# Design review: a minibinder for an actinomycete carboxymuconolactone decarboxylase-like protein

The target is a carboxymuconolactone decarboxylase-like domain-containing protein from Actinomycetes, and the sequence used may represent one domain of it.

Target sequence: MFADHTPESAPPAARPAMTATAKKFGRVPSAVARLATSPELLNGFLKLSAIFESTTLTALEREVLIMTVAARNECHLCVAMHTATLTRLSAAPELVAALRAEAPLPEPRLEALRVFVHAVMDTRGEVPAEGLEAFTGAGYTQRNALEVVLGIGTYTLSTFANRLTRAPLDDAFAEHAWHAA

Starting minibinder, 71 residues: MTQEEELMYLKKLIVQIFLRAPDPNLREEAISYADEFEKAFENFKKKYPNFQQEQLDSIEYHYEVAVSYIQ

The two are predicted to dock like this:
């Protein structure tokens, strides 16, 4: 059973990241507190998430990707947290509902992104030429295709770790609670 | 520079801090990028007062994480 670390109990290398994350959320979320068991994983994830945010995908596209990975990997905490993020980005309610249900998205460009994310995950990267052509035909670039791979890797790391550690849903996200169908 | 280019500039400064902060030999460079980020971020917020708050909050969060590693 993984425990929630405090700054005092965590390996020292994890303390700066715990403090910075607590500033954003008002406390150390249980996911971060459990990831602190490996400063390497925690610090690596936070660095990768910052690099992913610097890609050429828009904020909404990045969250569509993250929700697609989170729902596919059945990470109930991750879906709840990123539902909150989508809400703060003013995402359309029907888009959020579709993402949570793993259903086709209303906007064709975002649906093409969702389909491509699934294709990369399902084939472990060996997407047929037709799948890549459908993605670029929707207006994405080959650079975007690799940015999708970056996002999938980044958020597989966090969804796997949150599930492995049994990270609980913090009260701040309770209104967005979610279960895989 | 367009708004999108200015936004990307902020994000690239954060990545520059991440690349240097863990190495004590690069401490002064990391601080220099952090100083530039703070200046550019304040200017961005003044220039674009209606910019979406969630994105500003995310940028500030990643910046705080990056500087937390400065040795």
């Amino acid at each position: 059973m993984f425990a929630d670390h405090t700054p005092e109990s965590a390996p020292p290398a994890a303390r700066p990241a715990m403090t910075a994350t607590a500033k954003k959320f008002g406390r150390v979320p249980s996911a971060v507190a459990r990831l602190a068991t490996s400063p390497e994983l925690l610090n690596g994830f936070l660095k990768l998430s910052a690099i992913f945010e610097s890609t050429t995908l828009t904020a909404l596209e990045r969250e569509v990707l993250i929700m697609t990975v989170a729902a596919r990997n059945e990470c109930h905490l991750c879906v709840a947290m990123h539902t909150a993020t989508l809400t703060r980005l003013s995402a359309a309610p029907e888009l959020v509902a579709a993402l949570r249900a793993e259903a086709p998205l209303p906007e064709p460009r975002l649906e093409a992104l969702r389909v491509f994310v699934h294709a990369v995950m399902d084939t472990r990267g060996e997407v047929p030429a037709e799948g890549l052509e459908a993605f670029t035909g929707a207006g994405y670039t080959q650079r975007n295709a690799l940015e999708v791979v970056l996002g999938i890797g980044t958020y597989t790391l966090s969804t796997f770790a949150n599930r492995l550690t049994r990270a609980p849903l913090d009260d701040a996200f309770a209104e967005h609670a979610w279960h895989a169908a | 520079m367009t708004q999108e280019e200015e936004l990307m500039y902020l994000k690239k400064l954060i990545v520059q801090i991440f690349l240097r902060a863990p190495d004590p030999n690069l401490r002064e460079e990391a601080i220099s990028y952090a100083d530039e980020f703070e200046k550019a971020f304040e200017n961005f917020k003044k220039k674009y007062p209606n910019f979406q708050q969630e994105q500003l909050d995310s940028i500030e969060y990643h910046y705080e994480v990056a500087v937390s590693y400065i040795q």

The site is mostly helical. It spans target residues P16 to F25, N43 to R62 and T85 to S90, mixing nonpolar side chains such as L46, I51 and L89 with charged ones such as K24, K47, E53 and R88. The binder meets it with helix 1, helix 3 and the loop residue Q52. Every structure and outcome here is a model's prediction, not an experimental finding.

## 1. E54→Q/V65→R

This mutant is predicted to bind far less tightly than the baseline, the best design so far, which is initially the starting sequence. In the baseline, binder E54 forms a salt bridge with target R88, and binder V65 rests against target A20 and L46. The mutant cannot be placed reliably. Arginine probably suits that nonpolar patch poorly, though this pair does not separate the substitutions.

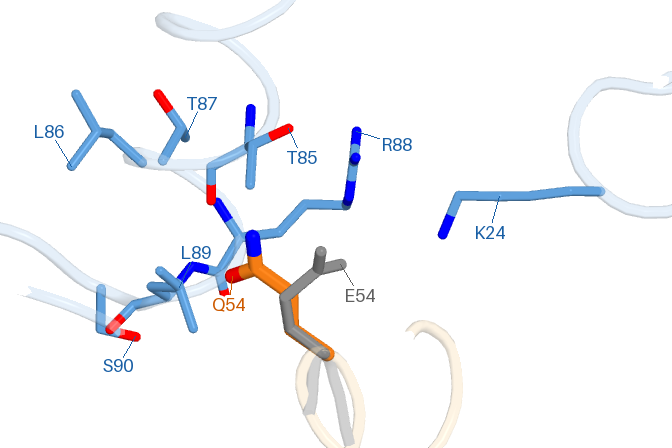
E54→Q, overlaid on the earlier pose near target T85, R88 and L89, with the old side chain gray, the new one orange and target residues blue. In every panel, a dashed line is a polar contact in that particular model; the text counts only contacts that most of the models share.

## 2. Y61→N/S68→M

With Y61→N/S68→M, predicted association is disfavored relative to the baseline. Binder Y61 hydrogen-bonds to target T21 and lies against T21 and K24, whereas asparagine reaches only K24. Binder M68 keeps the contact with target P16 and adds T19. Losing the ring and its hydrogen bond may outweigh that addition.

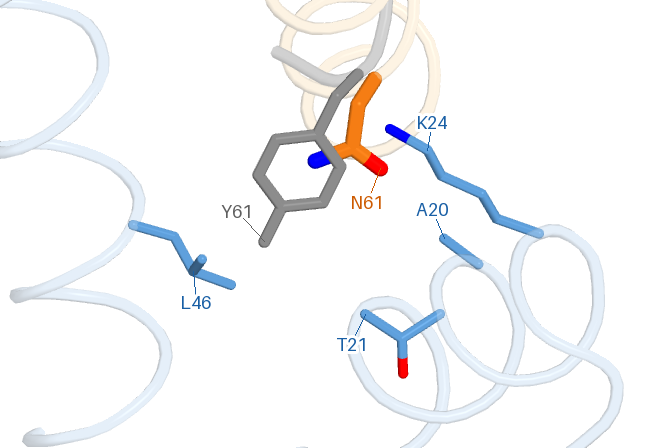
Y61→N beside target A20, T21, K24 and L46.

## 3. Q55→F

In the model, Q55→F hurts binding severely. Binder Q55, on helix 3, sits against target A59, and with phenylalanine no dependable binding arrangement emerges. The space may be too tight for a rigid ring.

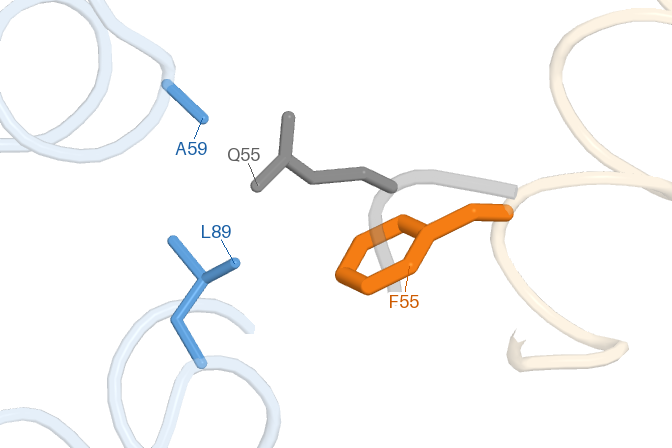
Q55→F near target A59 and L89.

## 4. L19→F/E54→N

Predicted binding after L19→F/E54→N is much weaker. Binder L19, on helix 1, only grazes target K47, and phenylalanine finds no consistent partner. Binder N54 trades the salt bridge with target R88 for a hydrogen bond and no longer reaches L89. Elsewhere, binder H62 switches its hydrogen bond from target E53 to S49. The shorter side chain may unsettle helix 3, but either substitution could be responsible.

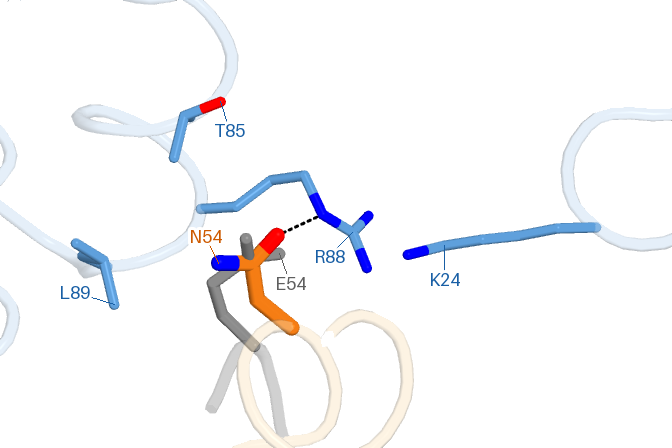
E54→N among target K24, T85, R88 and L89.

## 5. S58→H/H62→M

In the prediction, this pair strongly disfavors complex formation. Binder S58 and H62, midway along helix 3, both hydrogen-bond to target E53. H58 preserves its bond, but M62 loses both its bond and the contact with target S49. Binder K11 and Q52 also lose their hydrogen bonds to the target backbone, suggesting that a central disturbance spreads outward.

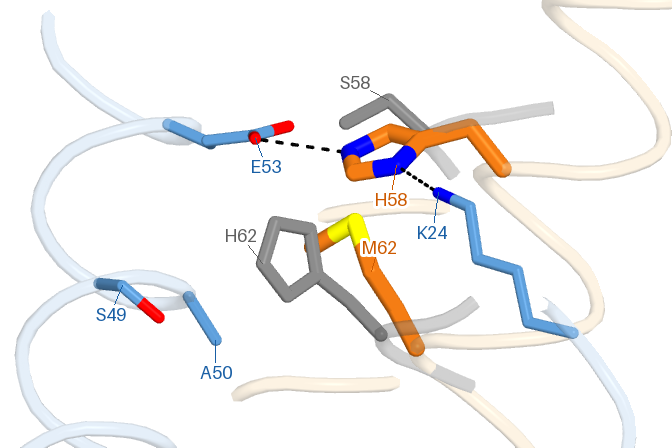
S58→H/H62→M facing target S49, A50 and E53.

## 6. Q52→F/D57→Y

The Q52→F/D57→Y mutant is expected to bind much less tightly than the baseline. Binder Q52 touches target L89 and hydrogen-bonds to its backbone, while binder D57 just brushes target K24. Phenylalanine cannot make that bond, and both new rings add bulk. The mutant's placement is too uncertain to show which matters.

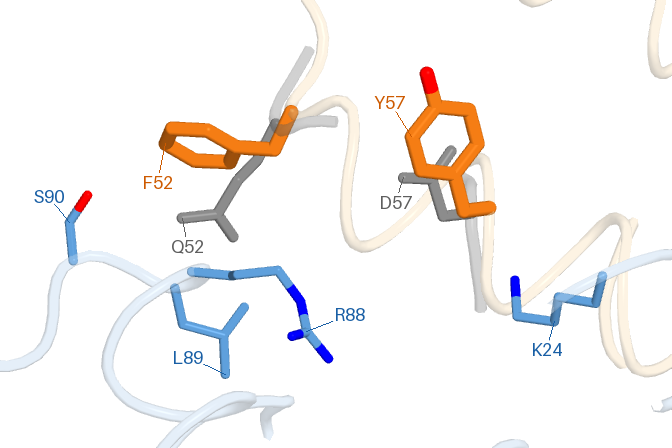
Q52→F/D57→Y with target K24, R88, L89 and S90.

## 7. K11→L/E64→Q

For the binder carrying K11→L/E64→Q, computed association is heavily disfavored. Leucine on helix 1 keeps contact with target E53 and S54 and removes a positive charge near target R62, but gives up lysine's hydrogen bond to the E53 backbone. Binder Q64 loses the salt bridge to target K23. These polar losses seem to outweigh any relief from repulsion.

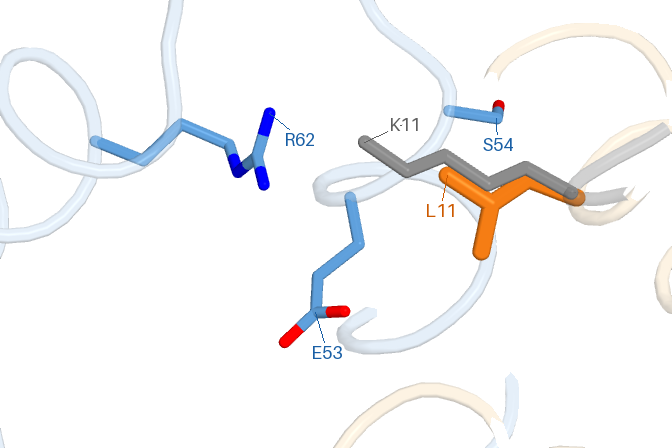
K11→L beside target E53, S54 and R62.

## 8. Q52→F/S68→H

Evaluated in the model, Q52→F/S68→H greatly impairs binding. Rings replace the loop glutamine at target L89 and the small helix 3 serine at target P16, and no reliable complex results. Both mutants containing F52 fare badly, which casts suspicion on it without isolating it.

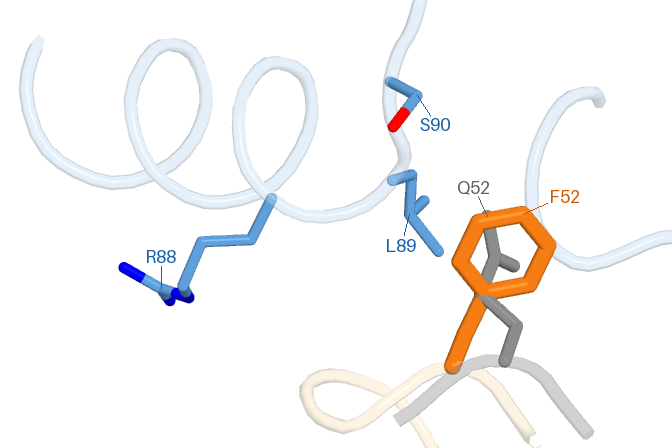
Q52→F near target R88, L89 and S90.

## 9. Y61→E

Binding after Y61→E is predicted to be weaker. Glutamate gains a salt bridge with target K24 but abandons tyrosine's packing and its hydrogen bond to target T21. A charge pair appears to be a poor exchange for the ring here.

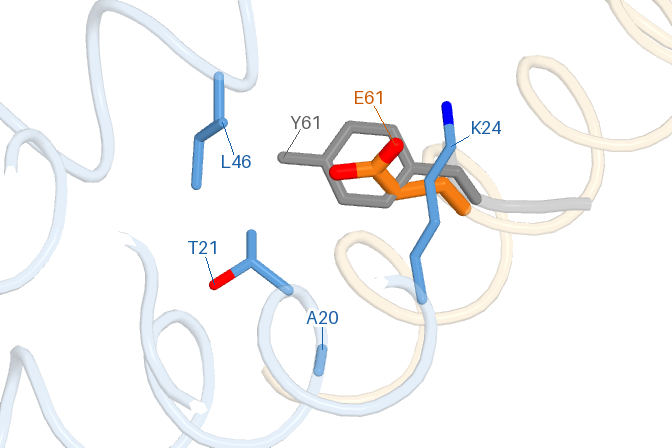
Y61→E beside target A20, T21, K24 and L46.

## 10. E54→Q

On its own, E54→Q is expected to favor complex formation, and it enters the baseline. Glutamine stays against target R88 and L89 without the salt bridge. Meanwhile, binder D57 and E60 gain salt bridges to target K24, and binder F18 reaches target L46, so the benefit may be indirect. This points to V65→R as the damaging substitution in mutant 1.

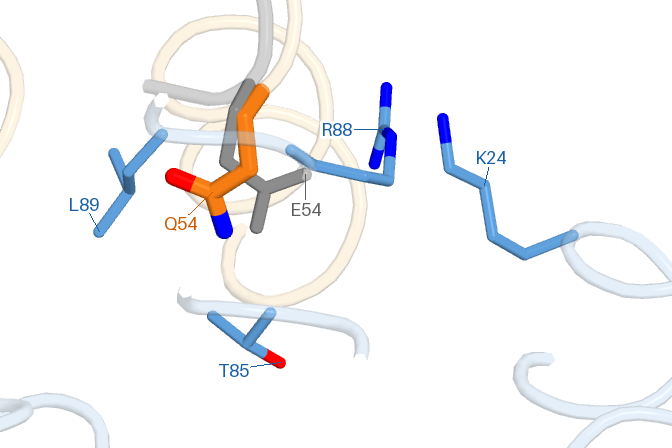
E54→Q among target K24, T85, R88 and L89.

## 11. Y61→W/E64→L

This mutant is predicted to bind more tightly than the baseline, and both substitutions are carried forward. Like tyrosine in the current baseline, binder W61 hydrogen-bonds to target T21 and nestles among T21, K24, F25 and L46. Binder E64 by now only skims target A20 and K23, whereas leucine lies against K24. A larger ring and more nonpolar cover for the lysine's carbon chain could both contribute.

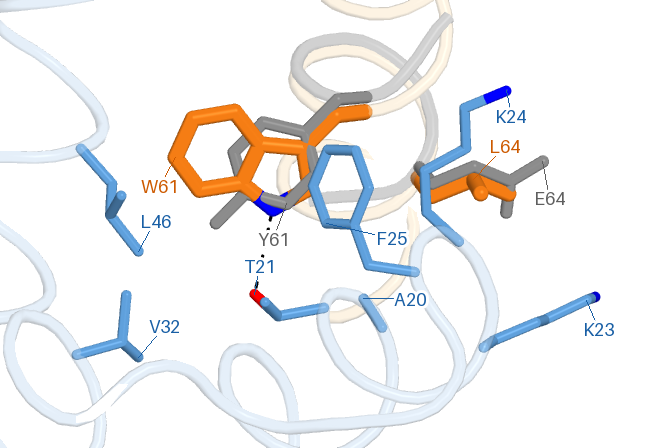
Y61→W/E64→L with target T21, K23, K24, F25 and L46.

## 12. W61→F

With W61→F, modelled association is disfavored relative to the baseline. Phenylalanine touches the same target residues but cannot hydrogen-bond to T21, and binder H62 loses its bond to target S49. Together with the asparagine and glutamate results, this suggests that binder position 61 needs a ring that also carries a hydrogen-bonding group.

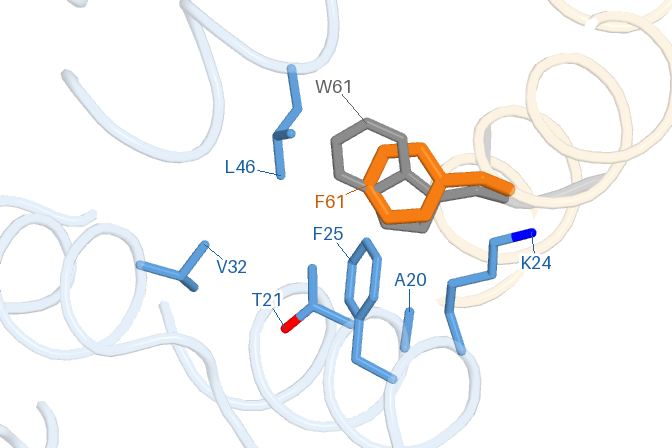
W61→F among target T21, K24, F25 and L46.

## 13. Q52→V/I59→V

In the prediction, Q52→V/I59→V neither helps nor hurts binding, so the baseline stays. Binder V52 loses the backbone hydrogen bond to target L89 and retains only glancing contact. Binder V59 loses isoleucine's marginal contact with target E53. The loop's hydrogen bond therefore looks dispensable in this background.

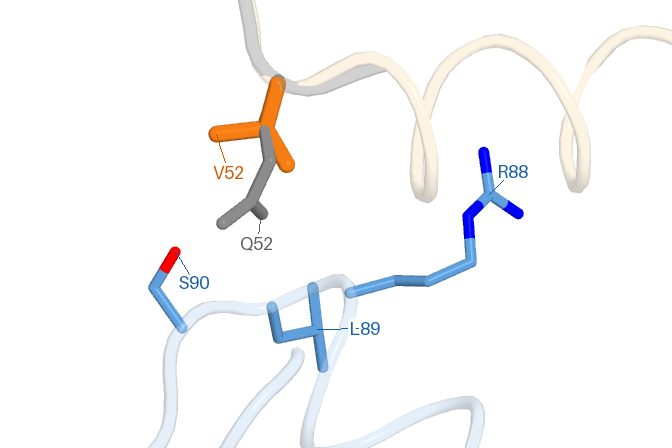
Q52→V near target R88, L89 and S90.

## 14. Q52→Y

Expected binding after Q52→Y is weaker. Tyrosine still leans on target L89 but lacks the backbone hydrogen bond. Since the valine mutant loses that bond at no evident cost, aromatic bulk is the likelier problem, consistent with both F52 mutants.

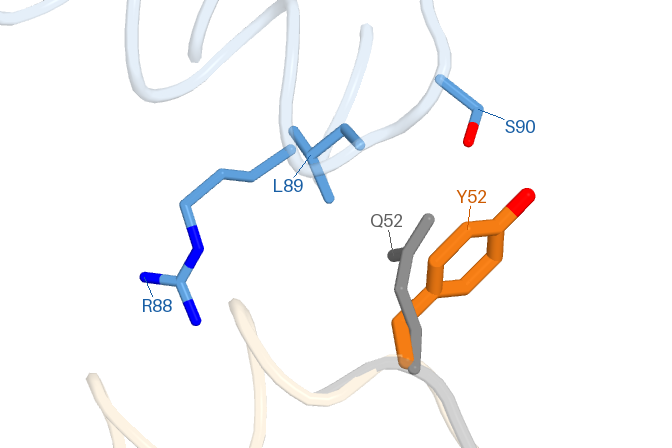
Q52→Y near target R88, L89 and S90.

## 15. K11→N/S68→V

K11→N/S68→V is predicted to disfavor complex formation by a wide margin. Binder N11 retains the hydrogen bond to the target E53 backbone. Binder V68 adds contact with target A20 but loses the bond that serine now makes to the target P16 backbone. On helix 1, binder M8 and F18 lose contact with target S54 and L46, respectively. Either substitution could drive the loss.

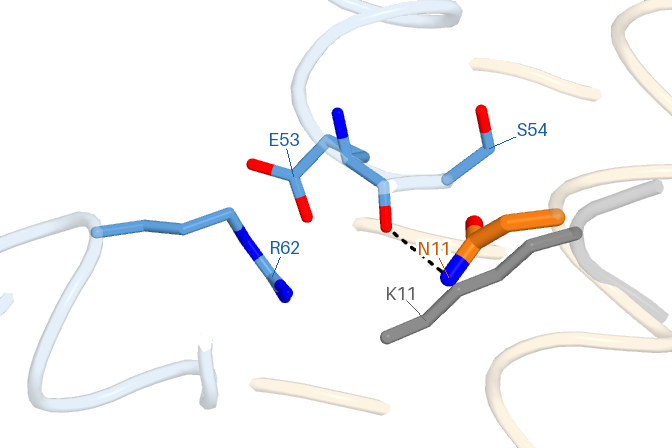
K11→N beside target E53, S54 and R62.

## 16. L19→D/A66→G

The L19→D/A66→G mutant is expected to bind more tightly, and it becomes the baseline. Binder D19 turns a faint contact with target K47 into a salt bridge, a plausible source of the gain. Binder position 66, on helix 3, has no persistent target contact before or after, so the contacts cannot explain any contribution from glycine.

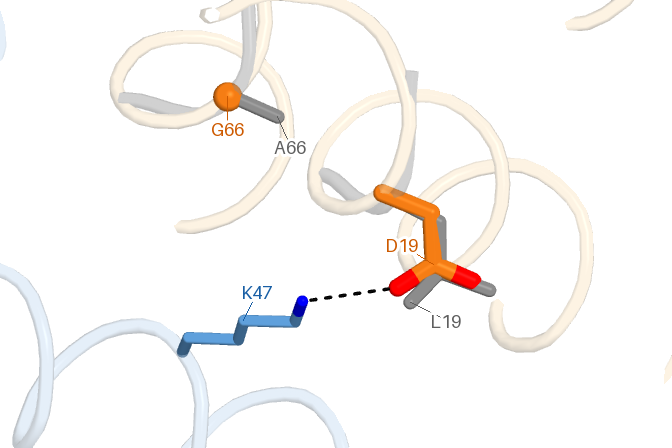
L19→D/A66→G shown with target K47.

## 17. Q54→E

For the binder carrying Q54→E, predicted association is on par with the baseline, which keeps Q54. Glutamate restores the salt bridge with target R88 and preserves contact with T85, R88 and L89. Glutamine's earlier advantage thus seems to depend on the surrounding sequence, and the bridge offers no clear net gain.

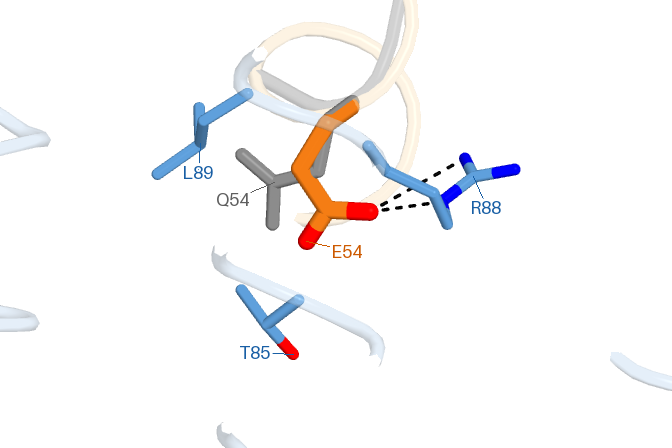
Q54→E beside target T85, R88 and L89.

## 18. V15→Y/H62→D

As modelled, V15→Y/H62→D hurts binding badly. Binder V15 sits against target I51, and binder H62 hydrogen-bonds to target S49 and E53. The mutant has no trustworthy docked structure. Tyrosine may crowd I51 and aspartate may repel E53, but neither effect is isolated.

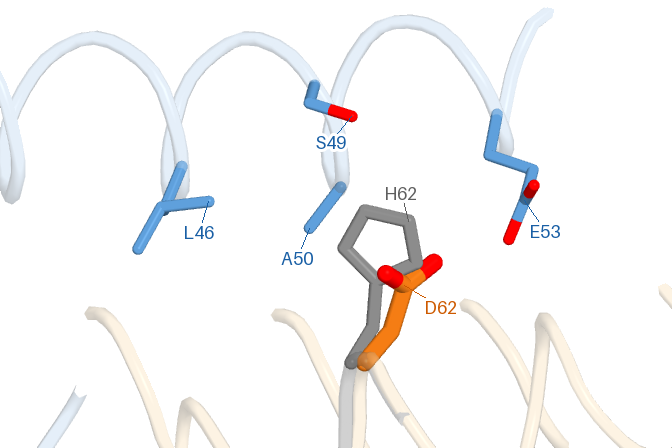
H62→D, overlaid on the earlier pose near target L46, S49, A50 and E53.

## The final design and what the target wants

The best design is mutant 16, which carries L19→D/E54→Q/Y61→W/E64→L/A66→G. It is predicted to bind far better than the start, with a confidently modelled interface.

Final sequence: MTQEEELMYLKKLIVQIFDRAPDPNLREEAISYADEFEKAFENFKKKYPNFQQQQLDSIEWHYLVGVSYIQ

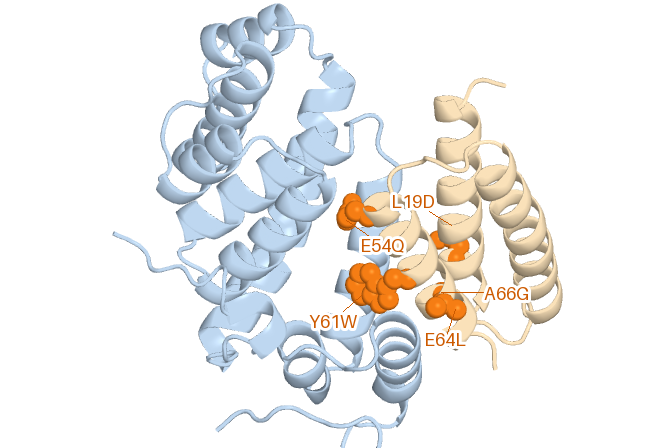
The whole final complex, with the target pale blue, the binder pale orange and side chains that differ from the start as orange spheres.

On binder helix 3, the predictions favor a hydrogen-bonding aromatic at 61 for target T21 and its neighbors, with S58 and H62 serving target E53. They favor a compact nonpolar residue at 65 against target L46, and the best design keeps a small serine at 68 beside target P16. Binder D57, E60 and L64 surround target K24 with negative charge and nonpolar contact. Position 54 accepts glutamine or glutamate in the final background.

On helix 1, the favored design keeps M8, K11, V15 and F18 along the target's L46 to S54 stretch and offers D19 to target K47. Support for several positions on both helices comes only from paired substitutions.

The predictions argue most directly against aromatic rings at binder positions 52 and 55, arginine at 65, and side chains at 61 that lose the bond to target T21. With less certainty, they also discourage replacing K11, H62 or S68.